Sequence variants of a minibinder against an S1 motif protein

The target was an S1 motif domain-containing protein from Actinomycetes.

Target sequence: MHRFDDPTVNFLPGQPVRIRVLSHEPWGLMAEIIGDEDVGCSVDMIAGGSVTGSGPSRREEFPPVGAEVDAVVQQVWRWRTDPPWIRLSIRRPDLDSFQWPCEYCLQPTTLSPGGDGVVIDVRSNDSSRVVQLTAHRACFSGHLHPESTERTRADILGQ

Starting binder sequence: GLRLSAVVIQPVRGERGIVDAMFVAQDEDDPDDYITEVFRIPESEVEDKIREYIREYGPSENAKILNLFEEFGKYLREIRKKRR

Predicted structure:
Amino acid sequence: MHRFDDPTVNFLPGQPVRIRVLSHEPWGLMAEIIGDEDVGCSVDMIAGGSVTGSGPSRREEFPPVGAEVDAVVQQVWRWRTDPPWIRLSIRRPDLDSFQWPCEYCLQPTTLSPGGDGVVIDVRSNDSSRVVQLTAHRACFSGHLHPESTERTRADILGQ
Amino acid sequence: GLRLSAVVIQPVRGERGIVDAMFVAQDEDDPDDYITEVFRIPESEVEDKIREYIREYGPSENAKILNLFEEFGKYLREIRKKRR
Repeated sequence: MHRFDDPTVNFLPGQPVRIRVLSHEPWGLMAEIIGDEDVGCSVDMIAGGSVTGSGPSRREEFPPVGAEVDAVVQQVWRWRTDPPWIRLSIRRPDLDSFQWPCEYCLQPTTLSPGGDGVVIDVRSNDSSRVVQLTAHRACFSGHLHPESTERTRADILGQ
Repeated sequence: GLRLSAVVIQPVRGERGIVDAMFVAQDEDDPDDYITEVFRIPESEVEDKIREYIREYGPSENAKILNLFEEFGKYLREIRKKRR
């Protein structure tokens, strides 16, 4: 089984990677992660950004096919049995400090190392999807029942 | 003519309930003939925007309505496999 089909492939939002541009598409870039070329990944135009990172990019501003550039994992689209798809960003602000909206308060969390965010994989009993959520560590811990397990708070949330 | 082929959605960071929604309309017979537009709108308005877009351009034969990360991700995997 190729890694492309492996549902256990693990990448996390905020993780830096180096990519090679494989093609320009109407919606963005098809790419490969250098060192993990069998992993499915892409950059859409919303996440393509200019070098300065302001707003959606225009197709003319994309790195050329064959270029190697820095990227950051933005989202991991994950299913129970299907391999994940890695949605990347090449926007300068995301490369400098990757942030994503908190599921509880909608304000940014920082997912770069040392940040205040956590990533939560939620598996539905009735769906093929695995929902990947992001949240402030404080927001998540504040919604746990006070009698929840101490290990979860100490080991994952630093409490 | 051009038909709606994809909608890609991303939350706007720092703005509650607002998304960037990218709409792609492509010619069914010429993949290089396409347009893209990005709208910054409330997430609650995306479905209405999709219907408006379909009214103007019409859907592709199997139009994919994508906040549908499951379907778009599977579509991308299919394309990537074909190119390898």

All structures and outcomes described here were predicted by a structural model, and none was verified by experiment.

In the first trial, R80W came out far ahead of the starting design in the prediction. Arg80, in the binder's second helix, had touched target Phe4 and Trp85 and hydrogen-bonded to the backbone of Ala31 and Glu37. Tryptophan stayed beside Trp85 and spread across target Met30, Asp38 and Gly40. Its broad ring probably buried enough surface to outweigh the lost hydrogen bonds. This variant became the parent, the design on which further mutations were made.

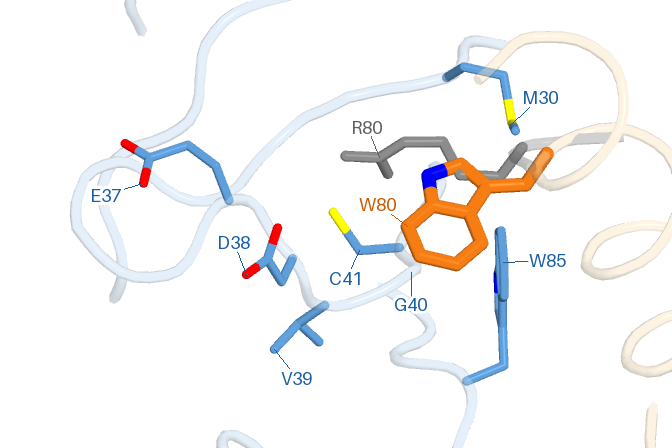
R80W near target Met30, Gly40 and Trp85, with the old side chain gray, the new one orange and target residues blue. The close-ups each come from a single predicted structure, whose polar contacts are dashed; some don't hold up in repeat predictions, and the text doesn't count them.

Q10N+F69Y was predicted to bind far worse than the parent. In the binder's first strand, the shorter Asn10 kept a hydrogen bond to target Arg87 but bonded to the backbone of Ile46 instead of Gly48. Binder loop residue Phe69 had rested against target Trp77, which tyrosine only grazed. Looser aromatic packing may have contributed, although neither mutation was tested alone.

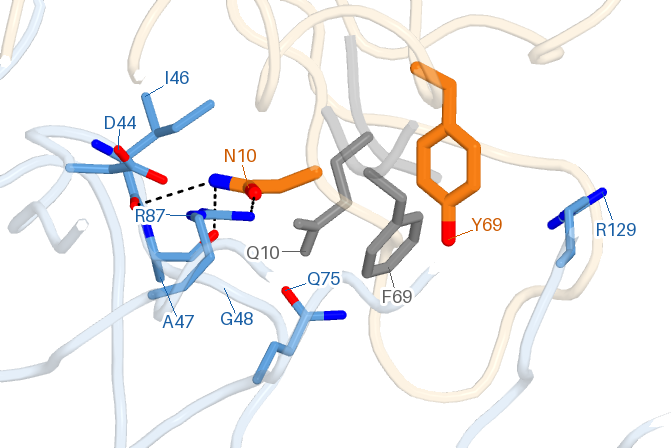
Q10N+F69Y with target Ile46, Gly48, Arg87 and Arg129.

The calculation disfavored D20W+W80K. Trp20, in the binder's second strand, retained the contact with target Ile46 and added Pro56. Binder Lys80 still reached target Met30, Gly40 and Trp85 and formed backbone hydrogen bonds, but left Asp38. Trading the ring for a flexible, charged chain plausibly undid some of the first trial's gain, though Trp20 may have carried its own cost.

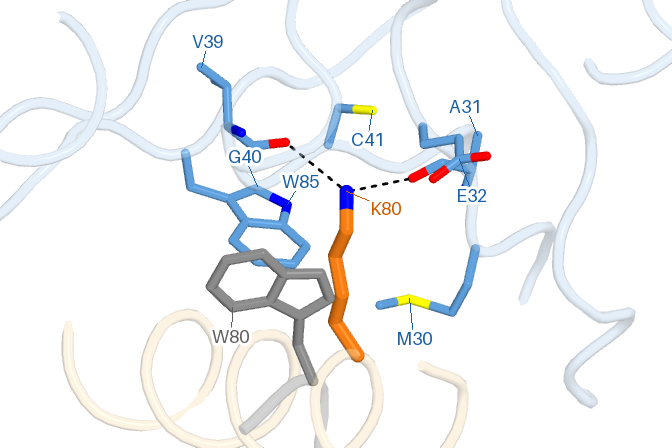
W80K with target Met30, Ala31, Val39 and Trp85.

Q26F+F72L fell behind the parent in the prediction. Gln26, in the binder's second strand, had lain against target Pro26, whereas phenylalanine found no lasting partner. In the second helix, binder Phe72 had spanned target Trp27 and Trp77, and the smaller leucine reached only Trp77. Both mutations removed packing, so either could have been responsible.

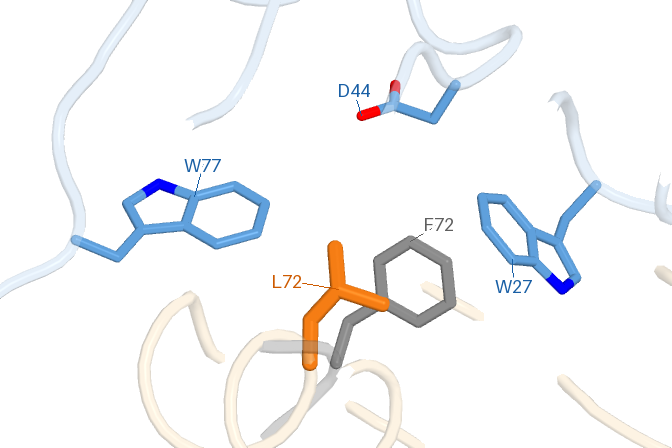
F72L with target Trp27 and Trp77.

With R40K+L76M, the design was predicted to bind worse. Arg40, in the binder's third strand, had only brushed target Gly48, and lysine made no persistent contact. In the second helix, methionine preserved the contacts of Leu76 with target Trp27 and Trp85 while adding Met30 and Trp77. These wider contacts did not explain the decline.

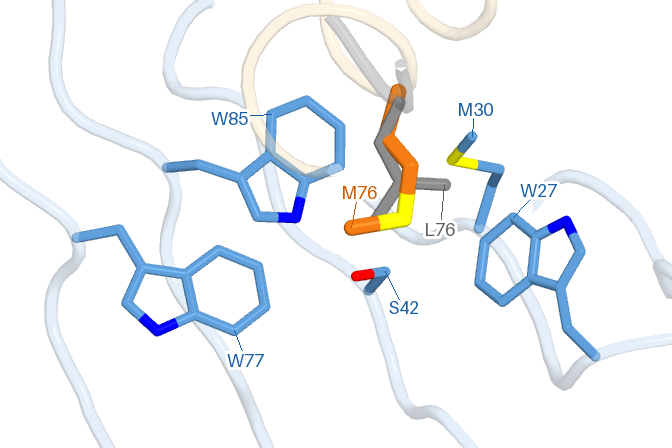
L76M with target Trp27, Met30, Trp77 and Trp85.

Q10E+K74R was favored by the calculation. Binder Glu10 remained against target Ile46, gave up glutamine's bond to the Gly48 backbone, and turned a hydrogen bond with Arg87 into a salt bridge. In the second helix, Arg74 touched target Trp79 as lysine had and also paired with Asp82. Better charge matching was a likely cause, though the share of each mutation was unresolved. Both joined Trp80 in the new parent.

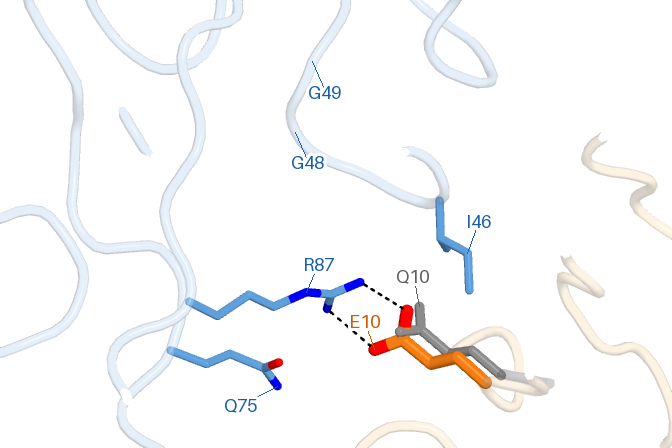
Q10E with target Ile46, Gly48 and Arg87.

L68V+R84Y came out about level in the prediction and was not kept. Valine maintained the contact of binder loop residue Leu68 with target Trp77, suggesting that either aliphatic side chain could serve. At the binder's C terminus, Arg84 had hydrogen-bonded to the backbone of target Glu37, while tyrosine met Leu22 and bonded to Ser23, perhaps an even exchange.

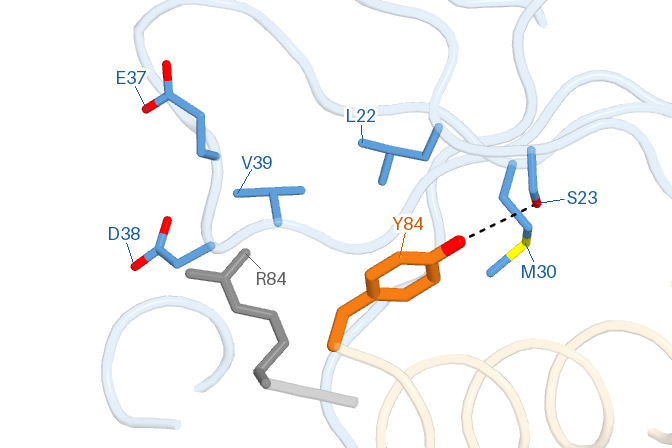
R84Y with target Leu22, Ser23 and Glu37.

The calculation strongly disfavored E10K+F69I. Binder Lys10 touched target Ile46 and Ala47, but the salt bridge to Arg87 was gone, and a positive charge near that arginine was probably unfavorable. In this parent, binder Phe69 had contacted target Trp77, Trp79 and Arg129, whereas isoleucine met Ile46 and Trp77. Losing the ring may have compounded the charge reversal.

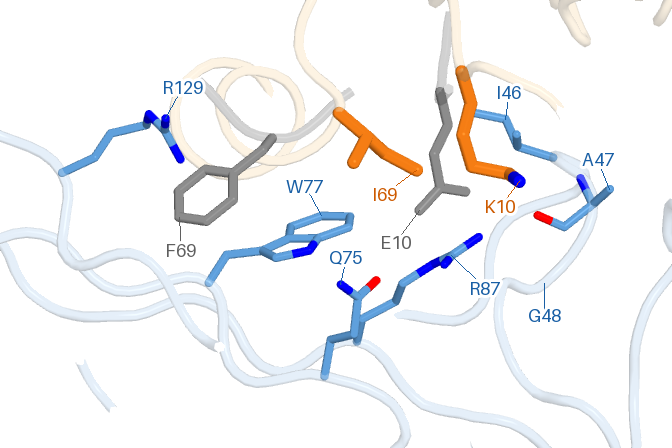
E10K+F69I with target Ile46, Trp77, Arg87 and Arg129.

R13K+R77K was predicted to bind about as well as the parent, which stayed in place. Lys13, in a binder loop, preserved the salt bridge to target Glu103 and added contacts with Trp100 and Pro101. In the second helix, Lys77 still paired with target Asp82 and lay against Trp79 and Trp85. Lysine apparently supplied the charge and aliphatic stem that arginine had provided.

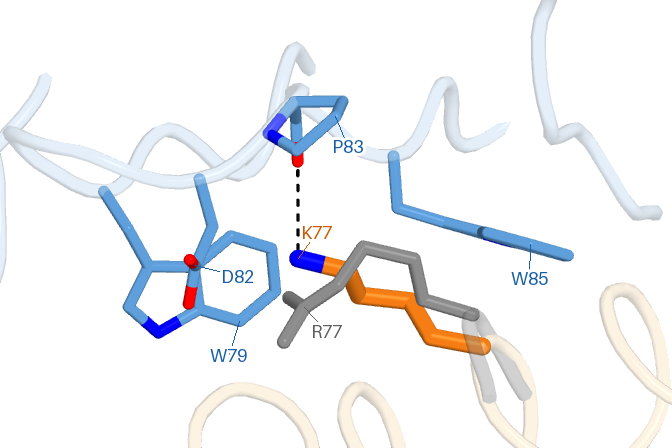
R77K with target Trp79, Asp82, Pro83 and Trp85.

Q26I+R74N left the prediction essentially unchanged and was set aside. Binder Ile26 sat against target Pro26 as glutamine had. Binder Asn74, short and neutral, lost the salt bridge to target Asp82 and scarcely reached Trp79. Unless isoleucine or a new bridge from binder Glu70 to target Arg129 compensated, Arg74 probably contributed little.

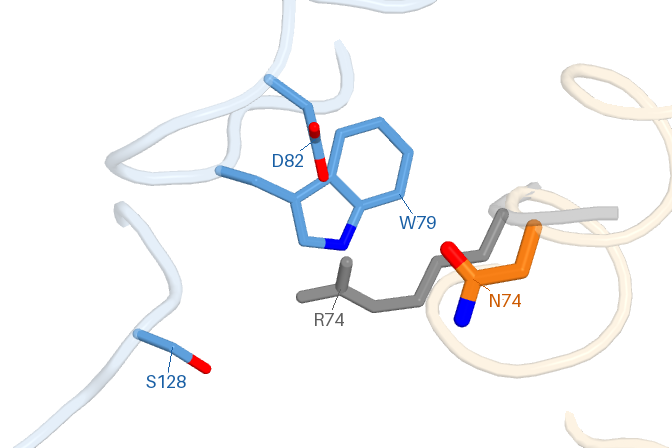
R74N with target Trp79 and Asp82.

E10A+D20N came out behind in the prediction. Both new strand residues still touched target Ile46, but binder Ala10 could not pair with target Arg87. This again suggested a benefit from an acid at position 10, although the simultaneous removal of the charge on binder Asp20 prevented a firm assignment.

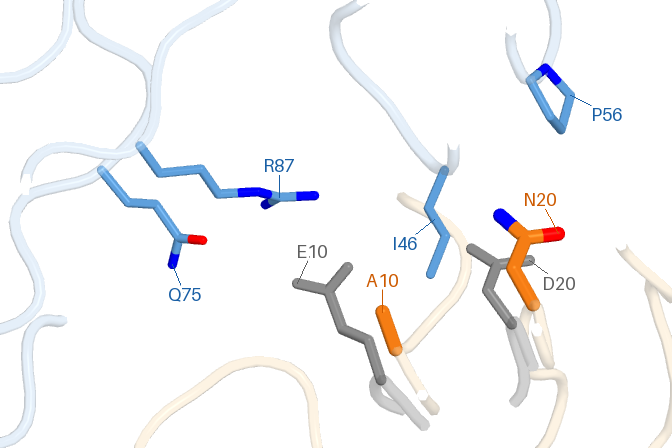
E10A+D20N with target Ile46, Pro56 and Arg87.

The single mutation R83T was neither favored nor disfavored by the calculation. Arg83, at the end of the binder's second helix, had formed a salt bridge with target Glu25, and threonine held no stable contact. The bridge therefore seemed dispensable, as is common when water competes for both charges. The parent retained Arg83.

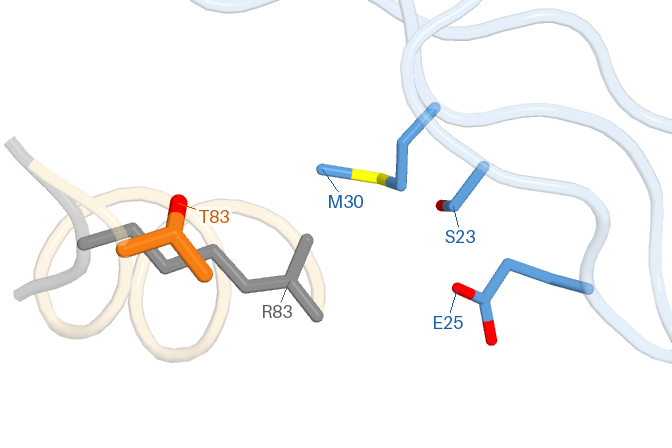
R83T with target Ser23 and Glu25.

F69E+W80R was predicted to bind better and became the parent. Binder Glu69 stayed against target Trp77, left Trp79 and formed a salt bridge with Arg129, as did neighboring binder Glu70. The restored Arg80 remained beside target Trp85 but exchanged the ring's wider packing for hydrogen bonds to the backbone of Glu37 and Val39. Because arginine had fared much worse than tryptophan in the first trial, the gain probably came from Glu69, though that mutation was never isolated.

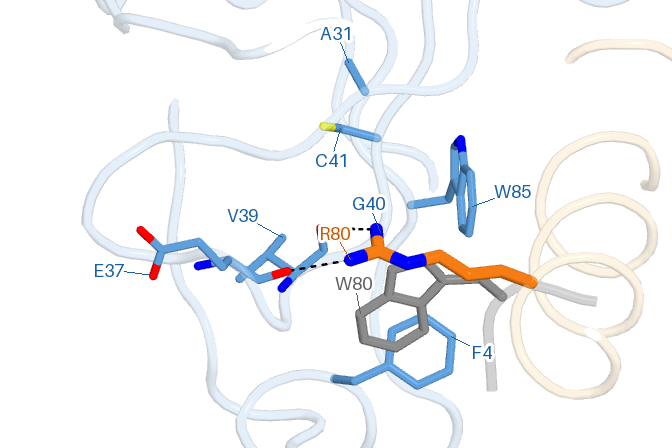
W80R with target Glu37, Val39 and Trp85.

G73Y fell far behind this parent in the prediction. Gly73, in the binder's second helix, had made only glancing contact with target Trp77, Trp79 and Trp85. Tyrosine pressed against these rings and hydrogen-bonded to target Asp44 and Arg87. Meanwhile, binder Leu68 lost target Trp77, and binder Glu70 lost target Arg129. The bulky side chain may have made room for itself by displacing the adjoining loop.

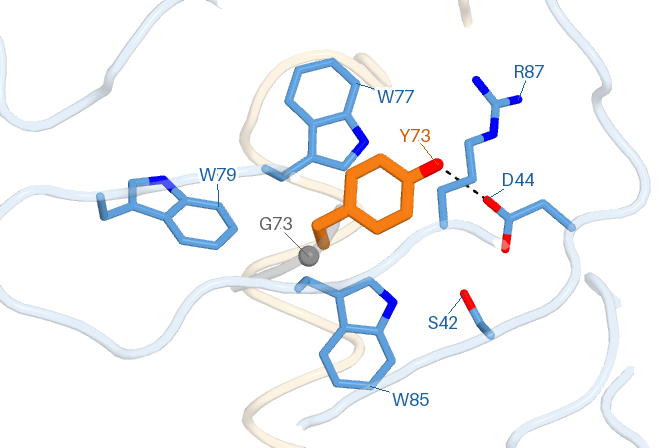
G73Y with target Asp44, Trp77, Trp79, Trp85 and Arg87.

For G73P+R80W, the prediction was roughly a tie, and the parent was retained. Binder Pro73 settled against the tryptophans that glycine had skimmed, while binder Arg74 lost target Trp79 and Asp82. Binder Trp80 again covered target Met30 and the loop from Asp38 to Gly40. A gain from that ring may have masked a cost from proline.

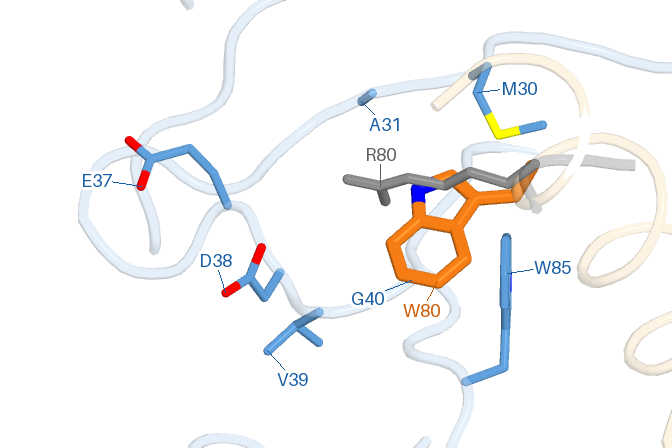
R80W with target Met30, Asp38, Val39, Gly40 and Trp85.

G73P+R74K was predicted to bind far worse. Binder Pro73 touched target Trp77 and Trp79, but binder Lys74 kept neither of arginine's contacts with Trp79 and Asp82. The bridge from binder Glu70 to target Arg129 also disappeared. Since replacing Arg74 had been tolerated earlier, proline was the likelier cause, perhaps because its rigid ring distorted the helix with no Trp80 to compensate.

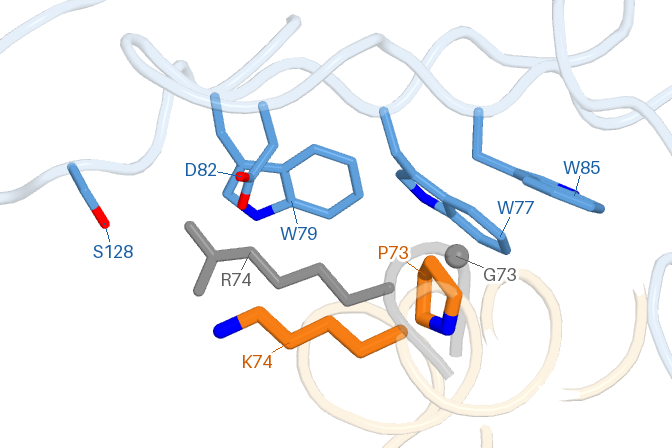
G73P+R74K with target Trp77, Trp79 and Asp82.

The best design overall carried Q10E+F69E+K74R, with position 80 back at its original arginine. It came out far ahead of the start in the prediction, and its interface was modelled with confidence.

Final binder sequence: GLRLSAVVIEPVRGERGIVDAMFVAQDEDDPDDYITEVFRIPESEVEDKIREYIREYGPSENAKILNLEEEFGRYLREIRKKRR

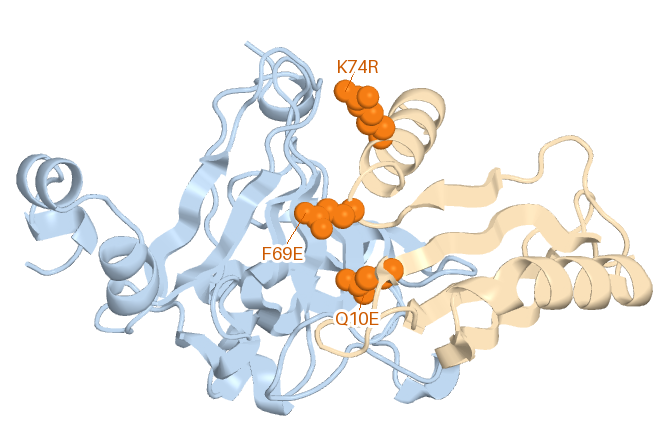
The final complex, with the target pale blue, the binder pale orange and the Q10E+F69E+K74R side chains as orange spheres.

Taken together, the predictions favored a binder that combined nonpolar packing with well-placed acids. Binder Leu68, Phe72 and Leu76 covered target Trp27, Trp77 and Trp85, while strand residues Val8, Met22, Val24, Tyr34 and Val38 covered the surface around target Pro26, Met45 and Ile46. The preferred variants placed glutamate at binder positions 10 and 69, opposite target Arg87 and Arg129, although this evidence came from paired mutations. Tryptophan at binder position 80 gave the only gain traced to a single mutation, even though the best design lacked it.

The calculation tolerated lysine at binder positions 13 and 77, valine at 68, and uncharged residues at 74, 83 and 84. It favored keeping glycine at 73, where tyrosine and probably proline were costly. It also disfavored variants that neutralized or reversed the charge of Glu10, shrank Phe72 or replaced Leu76 with methionine, each tested alongside another mutation. Additional contacts alone were no assurance of better predicted binding.